Designing a minibinder against a PD-(D/E)XK endonuclease-like protein

Our target is a PD-(D/E)XK endonuclease-like domain-containing protein from Pseudomonadaceae.

Target sequence: MAAIQGGWREPLPPLLQGAQLLLSERKIATDVPVPLHGQVDQVFLARGWLILVDTKRRKQARVFAKDVVQLSVYATILARQASVFAGQNYPVASTAFIRCVTPHGTTYIEVSLLSTREVIALWNRYWMLRREGLAARPTCPQPPVCAGCSKKTQCPRGKGLGSSA

Starting minibinder: DLLDEIEALIKAYLPDLIELFSAFRKSDDSDEKYEIAEKMYKRAIEKGVMSDNLRLKDLVIYVATKEYFDDN

Predicted starting complex, target first:
């Protein structure tokens, strides 16, 4: 269902001023390049670009990395479906917003999205963990973190740091 | 089972985090679960205990992605 264009009742950040609201609370999905799904809160069209907005109700205006993952998944899905918007291929902006609703008011926080490649990497990691549990190779931290680990002399990764660093 | 294995690792190597992990398991709020997972990971880094045995980075990834990648 098309959202109310021009019916958005609160101030928008400058990037979204004059933008047309194209989608509101729309279920989206794709099987390519990997199966992804979700429900996007708002998609605006501004100067030929799709800009995503997701609303979060929180005690303070803040953004978590999981919020960036969420919006990045939606951007990946929509990049595959851009031609659905009135027969036009609109690129999806790598800039999006978290609309934080707090007891003190509403704040838009600008975020930079992950690339499709990064989303696919996370998807592969998630399903590896689901299928294999702790048998899956653990995410390797950066070498300085391993060097400070109290278990480094017992860990194969810690032993390898001295020879492959 | 991933959560049970992480709990065993916390009890063995970072027992100070066990109350946070208990709160993580009891919470039904995804923001709260993510905050707790991230907090545990950051505290492990601050104490210099970051190893494959704790898998706290994997917990953060799991919590950040589960809702969007699960097939439902």
């Amino acid at each position: 269902m098309a959202a109310i264009q021009g019916g958005w009742r609160e101030p928008l950040p400058p990037l979204l001023q004059g933008a047309q609201l194209l989608l509101s609370e729309r279920k989206i999905a794709t099987d390519v390049p990997v199966p992804l799904h979700g429900q996007v809160d708002q998609v605006f069209l501004a100067r030929g670009w799709l800009i995503l907005v997701d609303t979060k109700r929180r005690k303070q205006a803040r953004v978590f990395a999981k919020d960036v993952v969420q919006l990045s998944v939606y951007a990946t899905i929509l990049a595959r479906q851009a031609s659905v918007f009135a027969g036009q291929n609109y690129p999806v902006a790598s800039t999006a917003f978290i609309r934080c609703v707090t007891p003190h008011g509403t704040t838009y926080i600008e975020v930079s999205l992950l690339s499709t490649r990064e989303v696919i990497a996370l998807w592969n990691r998630y399903w590896m963990l689901r299928r294999e549990g702790l048998a899956a190779r653990p995410t390797c931290p950066q070498p300085p973190v391993c060097a400070g680990c109290s278990k480094k002399t017992q860990c194969p990764r810690g032993k390898g740091l001295g020879s492959s660093a | 089972d991933l959560l049970d294995e992480i709990e065993a690792l916390i009890k063995a190597y970072l027992p100070d985090l066990i109350e946070l992990f208990s709160a993580f398991r009891k919470s039904d709020d995804s923001d709260e679960k993510y905050e707790i997972a991230e907090k545990m990971y950051k505290r492990a880094i601050e104490k210099g205990v970051m190893s494959d045995n704790l898998r706290l980075k994997d917990l953060v990834i799991y919590v950040a992605t589960k809702e969007y990648f699960d097939d439902n």

All structures and binding effects here are model predictions, not experimental findings.

We begin with R55E, D58E and T65E, which together are predicted to weaken binding. All sit in the binder's fourth helix. In the parent, Arg55 hydrogen-bonds to the target backbone at Leu134 and Ala136, Asp58 pairs with target Arg125, and Thr65 rests on target Tyr126. The glutamates keep none of these interactions, and the binder shifts. Even Asp to Glu, which preserves charge, fails to preserve the salt bridge here.

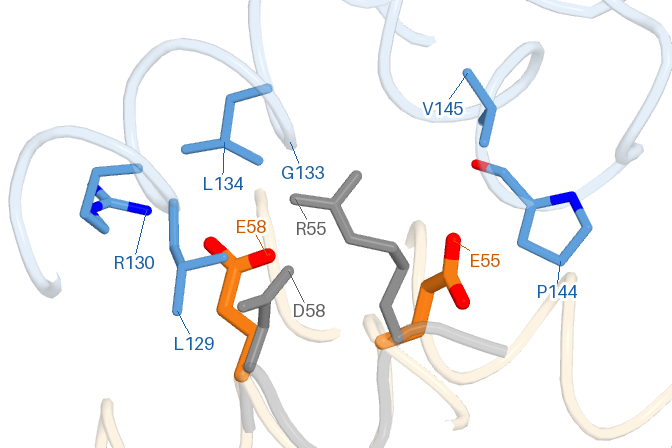
R55E and D58E near target Leu129, Arg130 and Leu134, with the old binder overlaid on the new pose; old side chains are gray, new ones orange and target residues blue. The close-ups each come from a single predicted structure, whose polar contacts are dashed; only those that persist from model to model count as bonds in the text.

With K66Y and D70I, predicted affinity decreases. Binder Tyr66 lies against target Tyr126, much as the lysine did. In the adjoining loop, however, Asp70 had hydrogen bonds to target His37 and Tyr126 and a salt bridge to Arg130. Isoleucine loses these, which is the likelier cost.

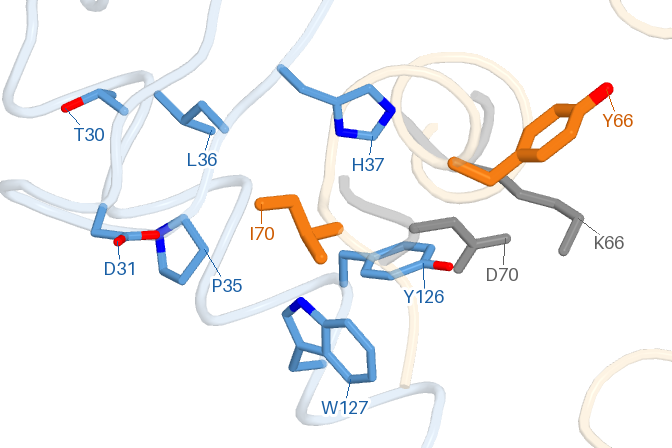
D70I and K66Y, with target His37, Tyr126 and Trp127.

Y34L, in the third helix, is predicted to be tolerated. Leucine covers target Phe64 and Lys66 as tyrosine did, although the pose moves, so a nonpolar surface seems sufficient. We keep the parent.

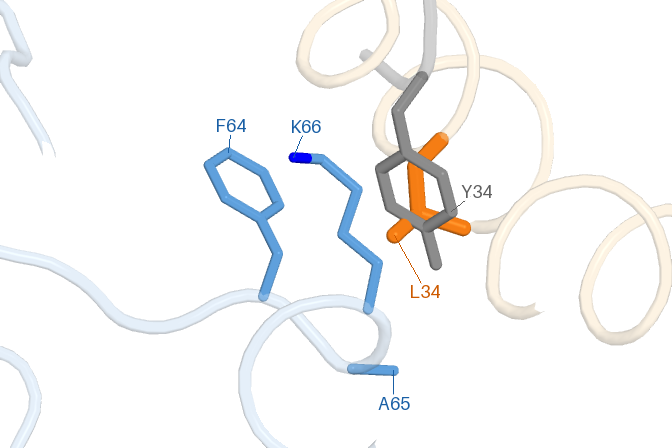
Y34L beside target Phe64, Ala65 and Lys66.

The pair E35L and A64P is predicted to be damaging. Binder Leu35 still meets target Phe64 but cannot replace the glutamate's salt bridge to Arg62. Pro64 retains the alanine's contact with target Lys66, yet proline lacks a backbone NH and may strain the fourth helix. Either could be responsible.

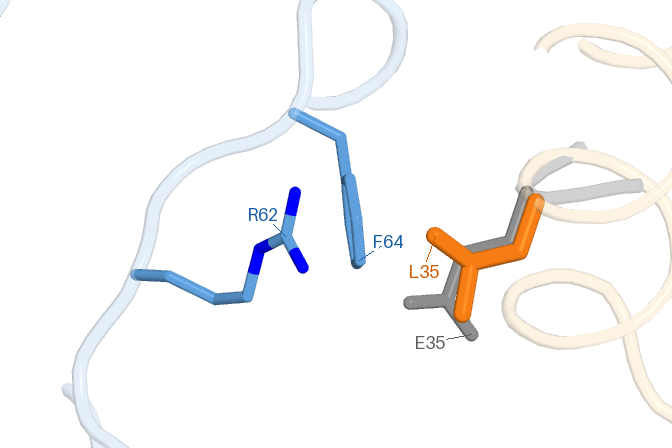
E35L with target Arg62 and Phe64.

Next come E5R, M50L and F69Y, and predicted affinity decreases. Binder Phe69 occupies a hydrophobic pocket formed by target Leu36, Val73, Val119, Leu122, Trp123 and Tyr126. Tyrosine stays there and hydrogen-bonds to the Val119 backbone, but burying a hydroxyl can be costly. Meanwhile, binder position 5 loses its packing on target Leu134, position 50 loses a marginal contact, and the pose changes, so we cannot single out a cause.

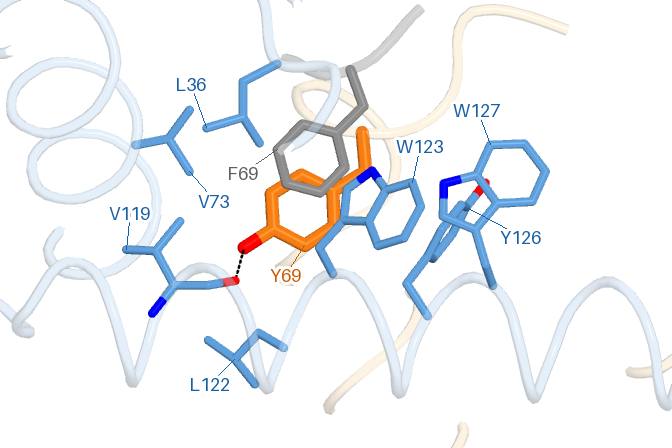
F69Y among target Leu36, Val73, Val119, Leu122, Trp123 and Tyr126.

E67L, in the fourth helix, is predicted to weaken binding. Both side chains only graze target His37. Farther away, binder Arg55 loses its hydrogen bond to target Ala136, but the local contacts offer no explanation.

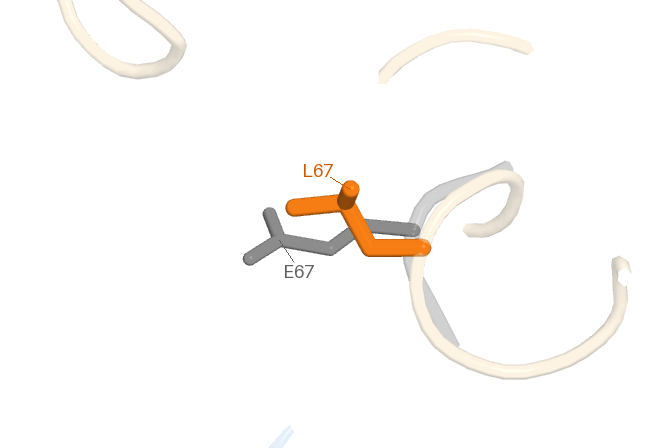
E67L, with no target residue close enough to draw.

K57L leaves predicted affinity essentially unchanged. Both residues lean on target Thr139 from the fourth helix, suggesting that the lysine's hydrocarbon stem matters more than its charge. The parent stays.

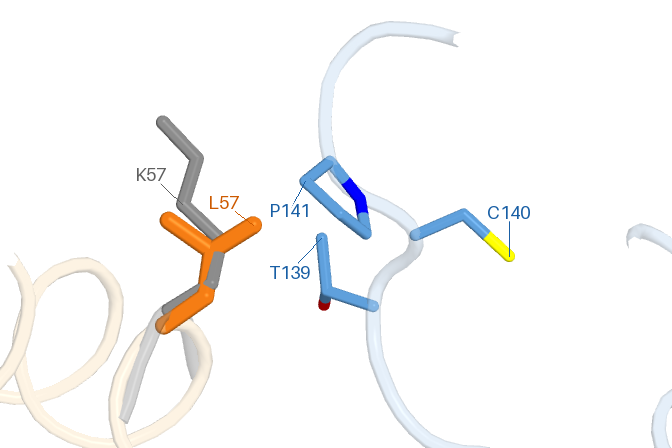
K57L near target Thr139, Cys140 and Pro141.

Together, L9Y and Y62F are predicted to strengthen binding. Binder Phe62 keeps the tyrosine's packing against target Tyr126 and Arg130, so the hydroxyl appears dispensable. In the first helix, Leu9 only brushed target Leu134, and Tyr9 has no consistent partner, but binder Leu2 and Ile6 gain contacts with target Gly133 and Leu134. That helix may be better seated, though we cannot divide the credit. This mutant becomes the parent.

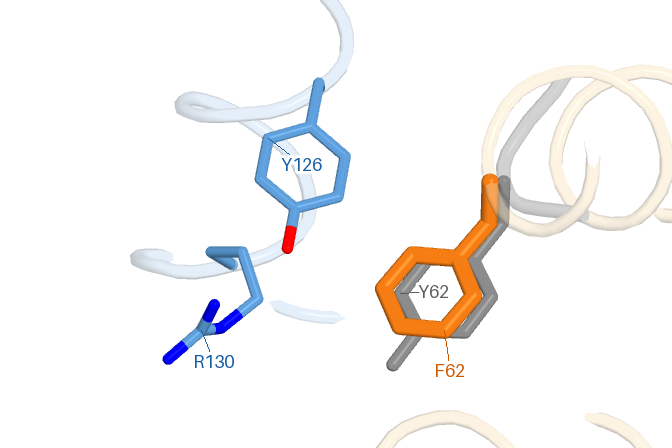
Y62F against target Tyr126 and Arg130.

With L56M, predicted affinity increases. Neither side chain at this fourth-helix position makes lasting contact with the target. Instead, binder Tyr9 now reaches target Leu134, and binder Asn72 meets target His37. The effect is presumably indirect, perhaps through packing within the binder. We carry Met56 forward.

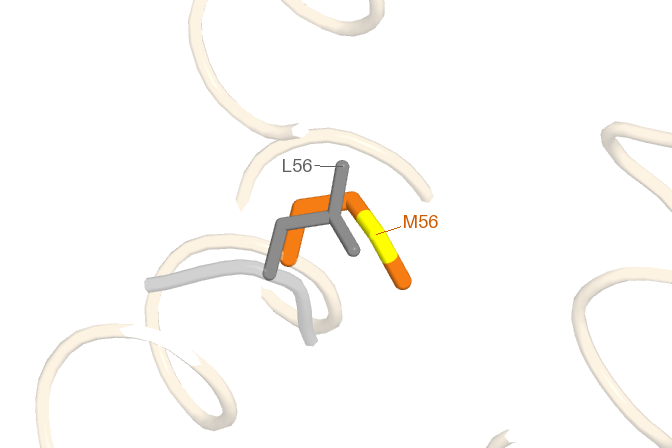
L56M, with no target residue within drawing range.

The combination of G48Y, S51E and K66H is predicted to be advantageous. Binder positions 48, in a loop, and 51, early in the fourth helix, previously had no regular partners. Now Tyr48 skims target Lys151, and Glu51 forms a salt bridge with target Arg137. Binder His66 stays on target Tyr126 without placing a lysine's charge beside Arg130. Better charge matching may explain the gain, although Tyr66 also removed that charge in a mutant that fared worse. All three mutations join the parent.

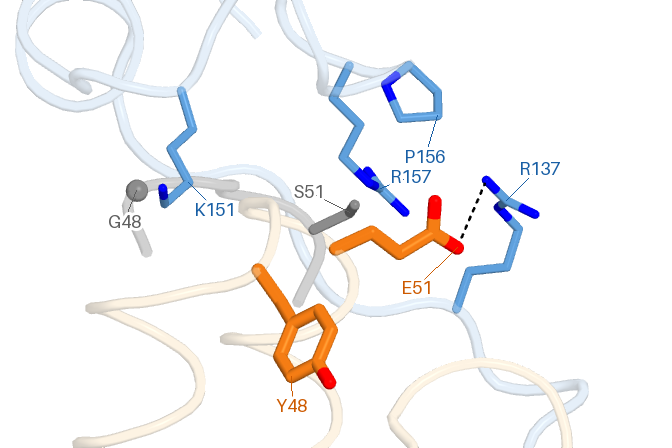
S51E and G48Y near target Arg137, Lys151 and Arg157.

For E5I, E46V and K47P, predicted affinity decreases sharply. Binder Ile5 still touches target Leu134 but loses the glutamate's hydrogen bond to its backbone. In the third helix, Val46 and Pro47 replace residues that only brushed target Lys151. Pro47 gains a backbone hydrogen bond to target Ser150, but binder Glu51 loses its salt bridge. Valine and proline both favor helices poorly, so local distortion may contribute.

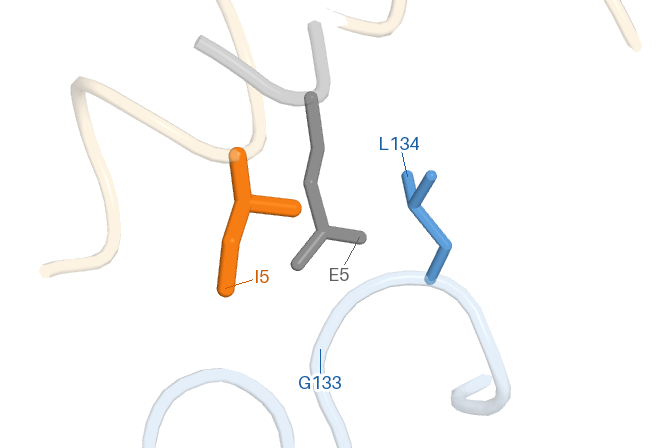
E5I beside target Gly133 and Leu134.

R55M on its own is predicted to be damaging. Methionine keeps contact with target Leu134 but gives up the packing on Pro138 and the hydrogen bonds to the Leu134 and Ala136 backbone, and the binder moves. As with the earlier glutamate, the side chain cannot donate those bonds. They seem to outweigh the arginine's unfavorable proximity to target Arg125.

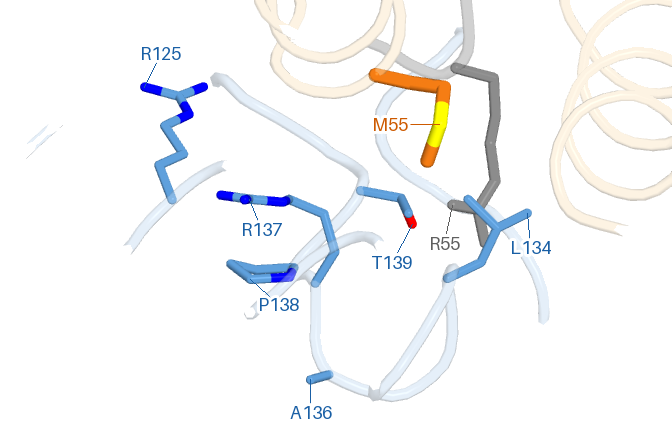
R55M with target Arg125, Leu134, Ala136 and Pro138.

L2Y is predicted to strengthen binding. At the start of the first helix, leucine touched target Gly133, whereas the larger ring spans both Gly133 and Leu129, plausibly covering more nonpolar surface. Binder His66 also gains a hydrogen bond to target Tyr126, and Phe62 regains contact with Arg130, although binder Arg55 lets go of target Ala136. This is our new parent.

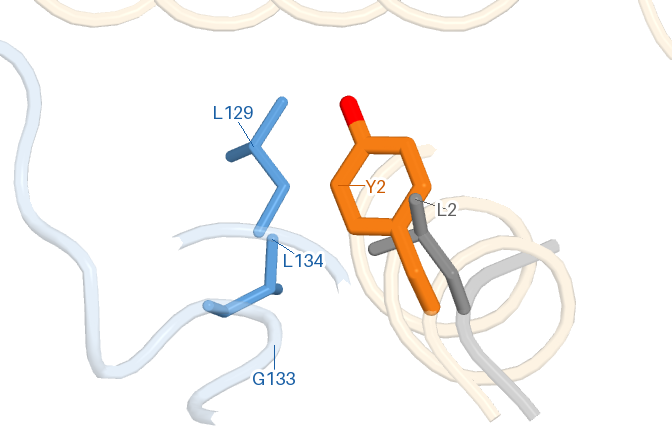
L2Y with target Leu129, Gly133 and Leu134.

E46L, V49A and F69L together are predicted to be severely damaging. The mutant cannot be placed reliably on the target, so we can only reason from the parent. There, binder Glu46 makes a backbone hydrogen bond to target Lys151, Val49 sits on target Gln154 and Cys155, and Phe69 fills the hydrophobic pocket. Smaller side chains at 49 and 69 could loosen separate anchors at once, but their individual effects are unknown.

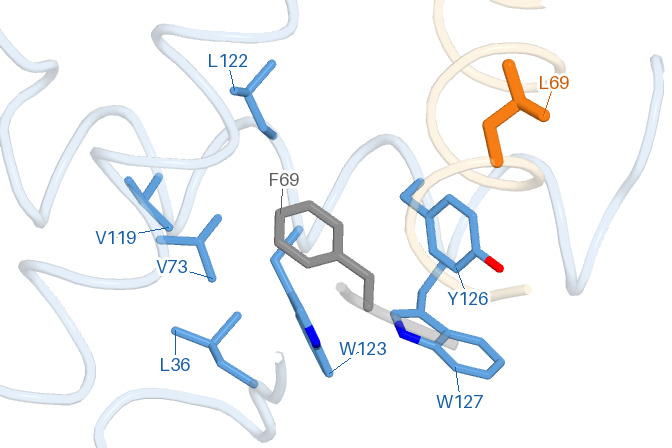
F69L overlaid on the parent's pose, among target Leu36, Val73, Trp123 and Tyr126.

D31S is predicted to weaken binding greatly. From the third helix, binder Asp31 forms salt bridges with target Arg58 and Lys66 and touches Phe64. The short, neutral serine holds none of these, and binder Glu35 also loses target Arg62. The carboxylate appears to secure this whole basic patch, despite target Asp67 nearby.

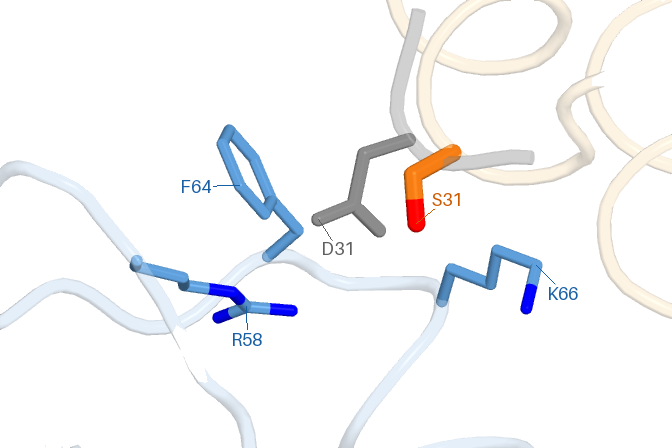
D31S with target Arg58, Phe64 and Lys66.

I6V, in the first helix, is predicted to be tolerated. Either residue makes only glancing contact with target Leu134, so losing a methyl group seems to matter little. We retain Ile6.

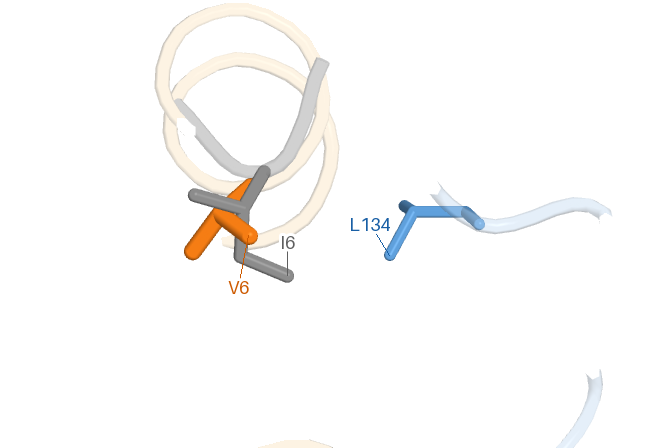
I6V near target Leu134.

The best design is therefore the one carrying L2Y, L9Y, G48Y, S51E, L56M, Y62F and K66H. Its interface is confidently modelled, and it is predicted to bind far better than the starting design.

Final minibinder: DYLDEIEAYIKAYLPDLIELFSAFRKSDDSDEKYEIAEKMYKRAIEKYVMEDNLRMKDLVIFVATHEYFDDN

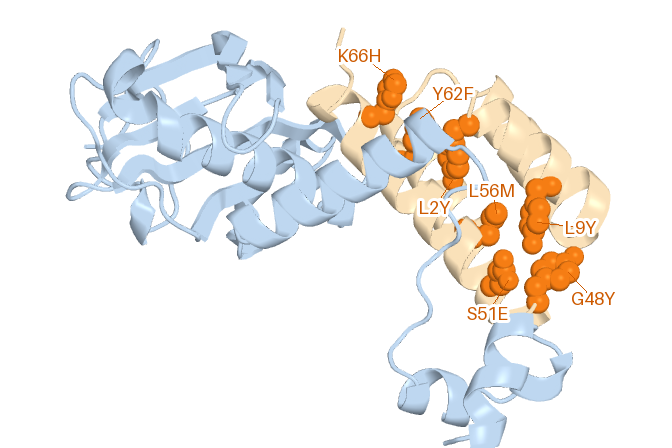
The final complex, with the target pale blue, the binder pale orange and side chains that differ from the start as orange spheres.

So what does this target want? The predictions favor acidic side chains facing its basic residues. The clearest case is binder Asp31, opposite target Arg58 and Lys66. Binder Glu35, Asp58 and Asp70 pair with target Arg62, Arg125 and Arg130, respectively, although they were only changed alongside other residues. Binder Glu51 is less certain, since in the final model it lies on target Pro138 without its salt bridge. At binder position 55, arginine is favored, apparently for hydrogen bonding to the target backbone.

The predictions also favor rings on the target's nonpolar surfaces: binder Tyr2 over target Leu129 and Gly133, Phe62 and His66 against target Tyr126, and Phe69 in the pocket, where binder Tyr68 also touches target Val73. Of these, only Tyr2 was tested alone. Within the binder, Met56 and Glu67 are preferred to leucine for reasons the contacts leave open, while positions 6, 34 and 57 accept the nonpolar replacements tried.

The models argue against stripping away salt bridges or backbone-binding side chains and, more tentatively, against putting proline in the helices or replacing Phe69.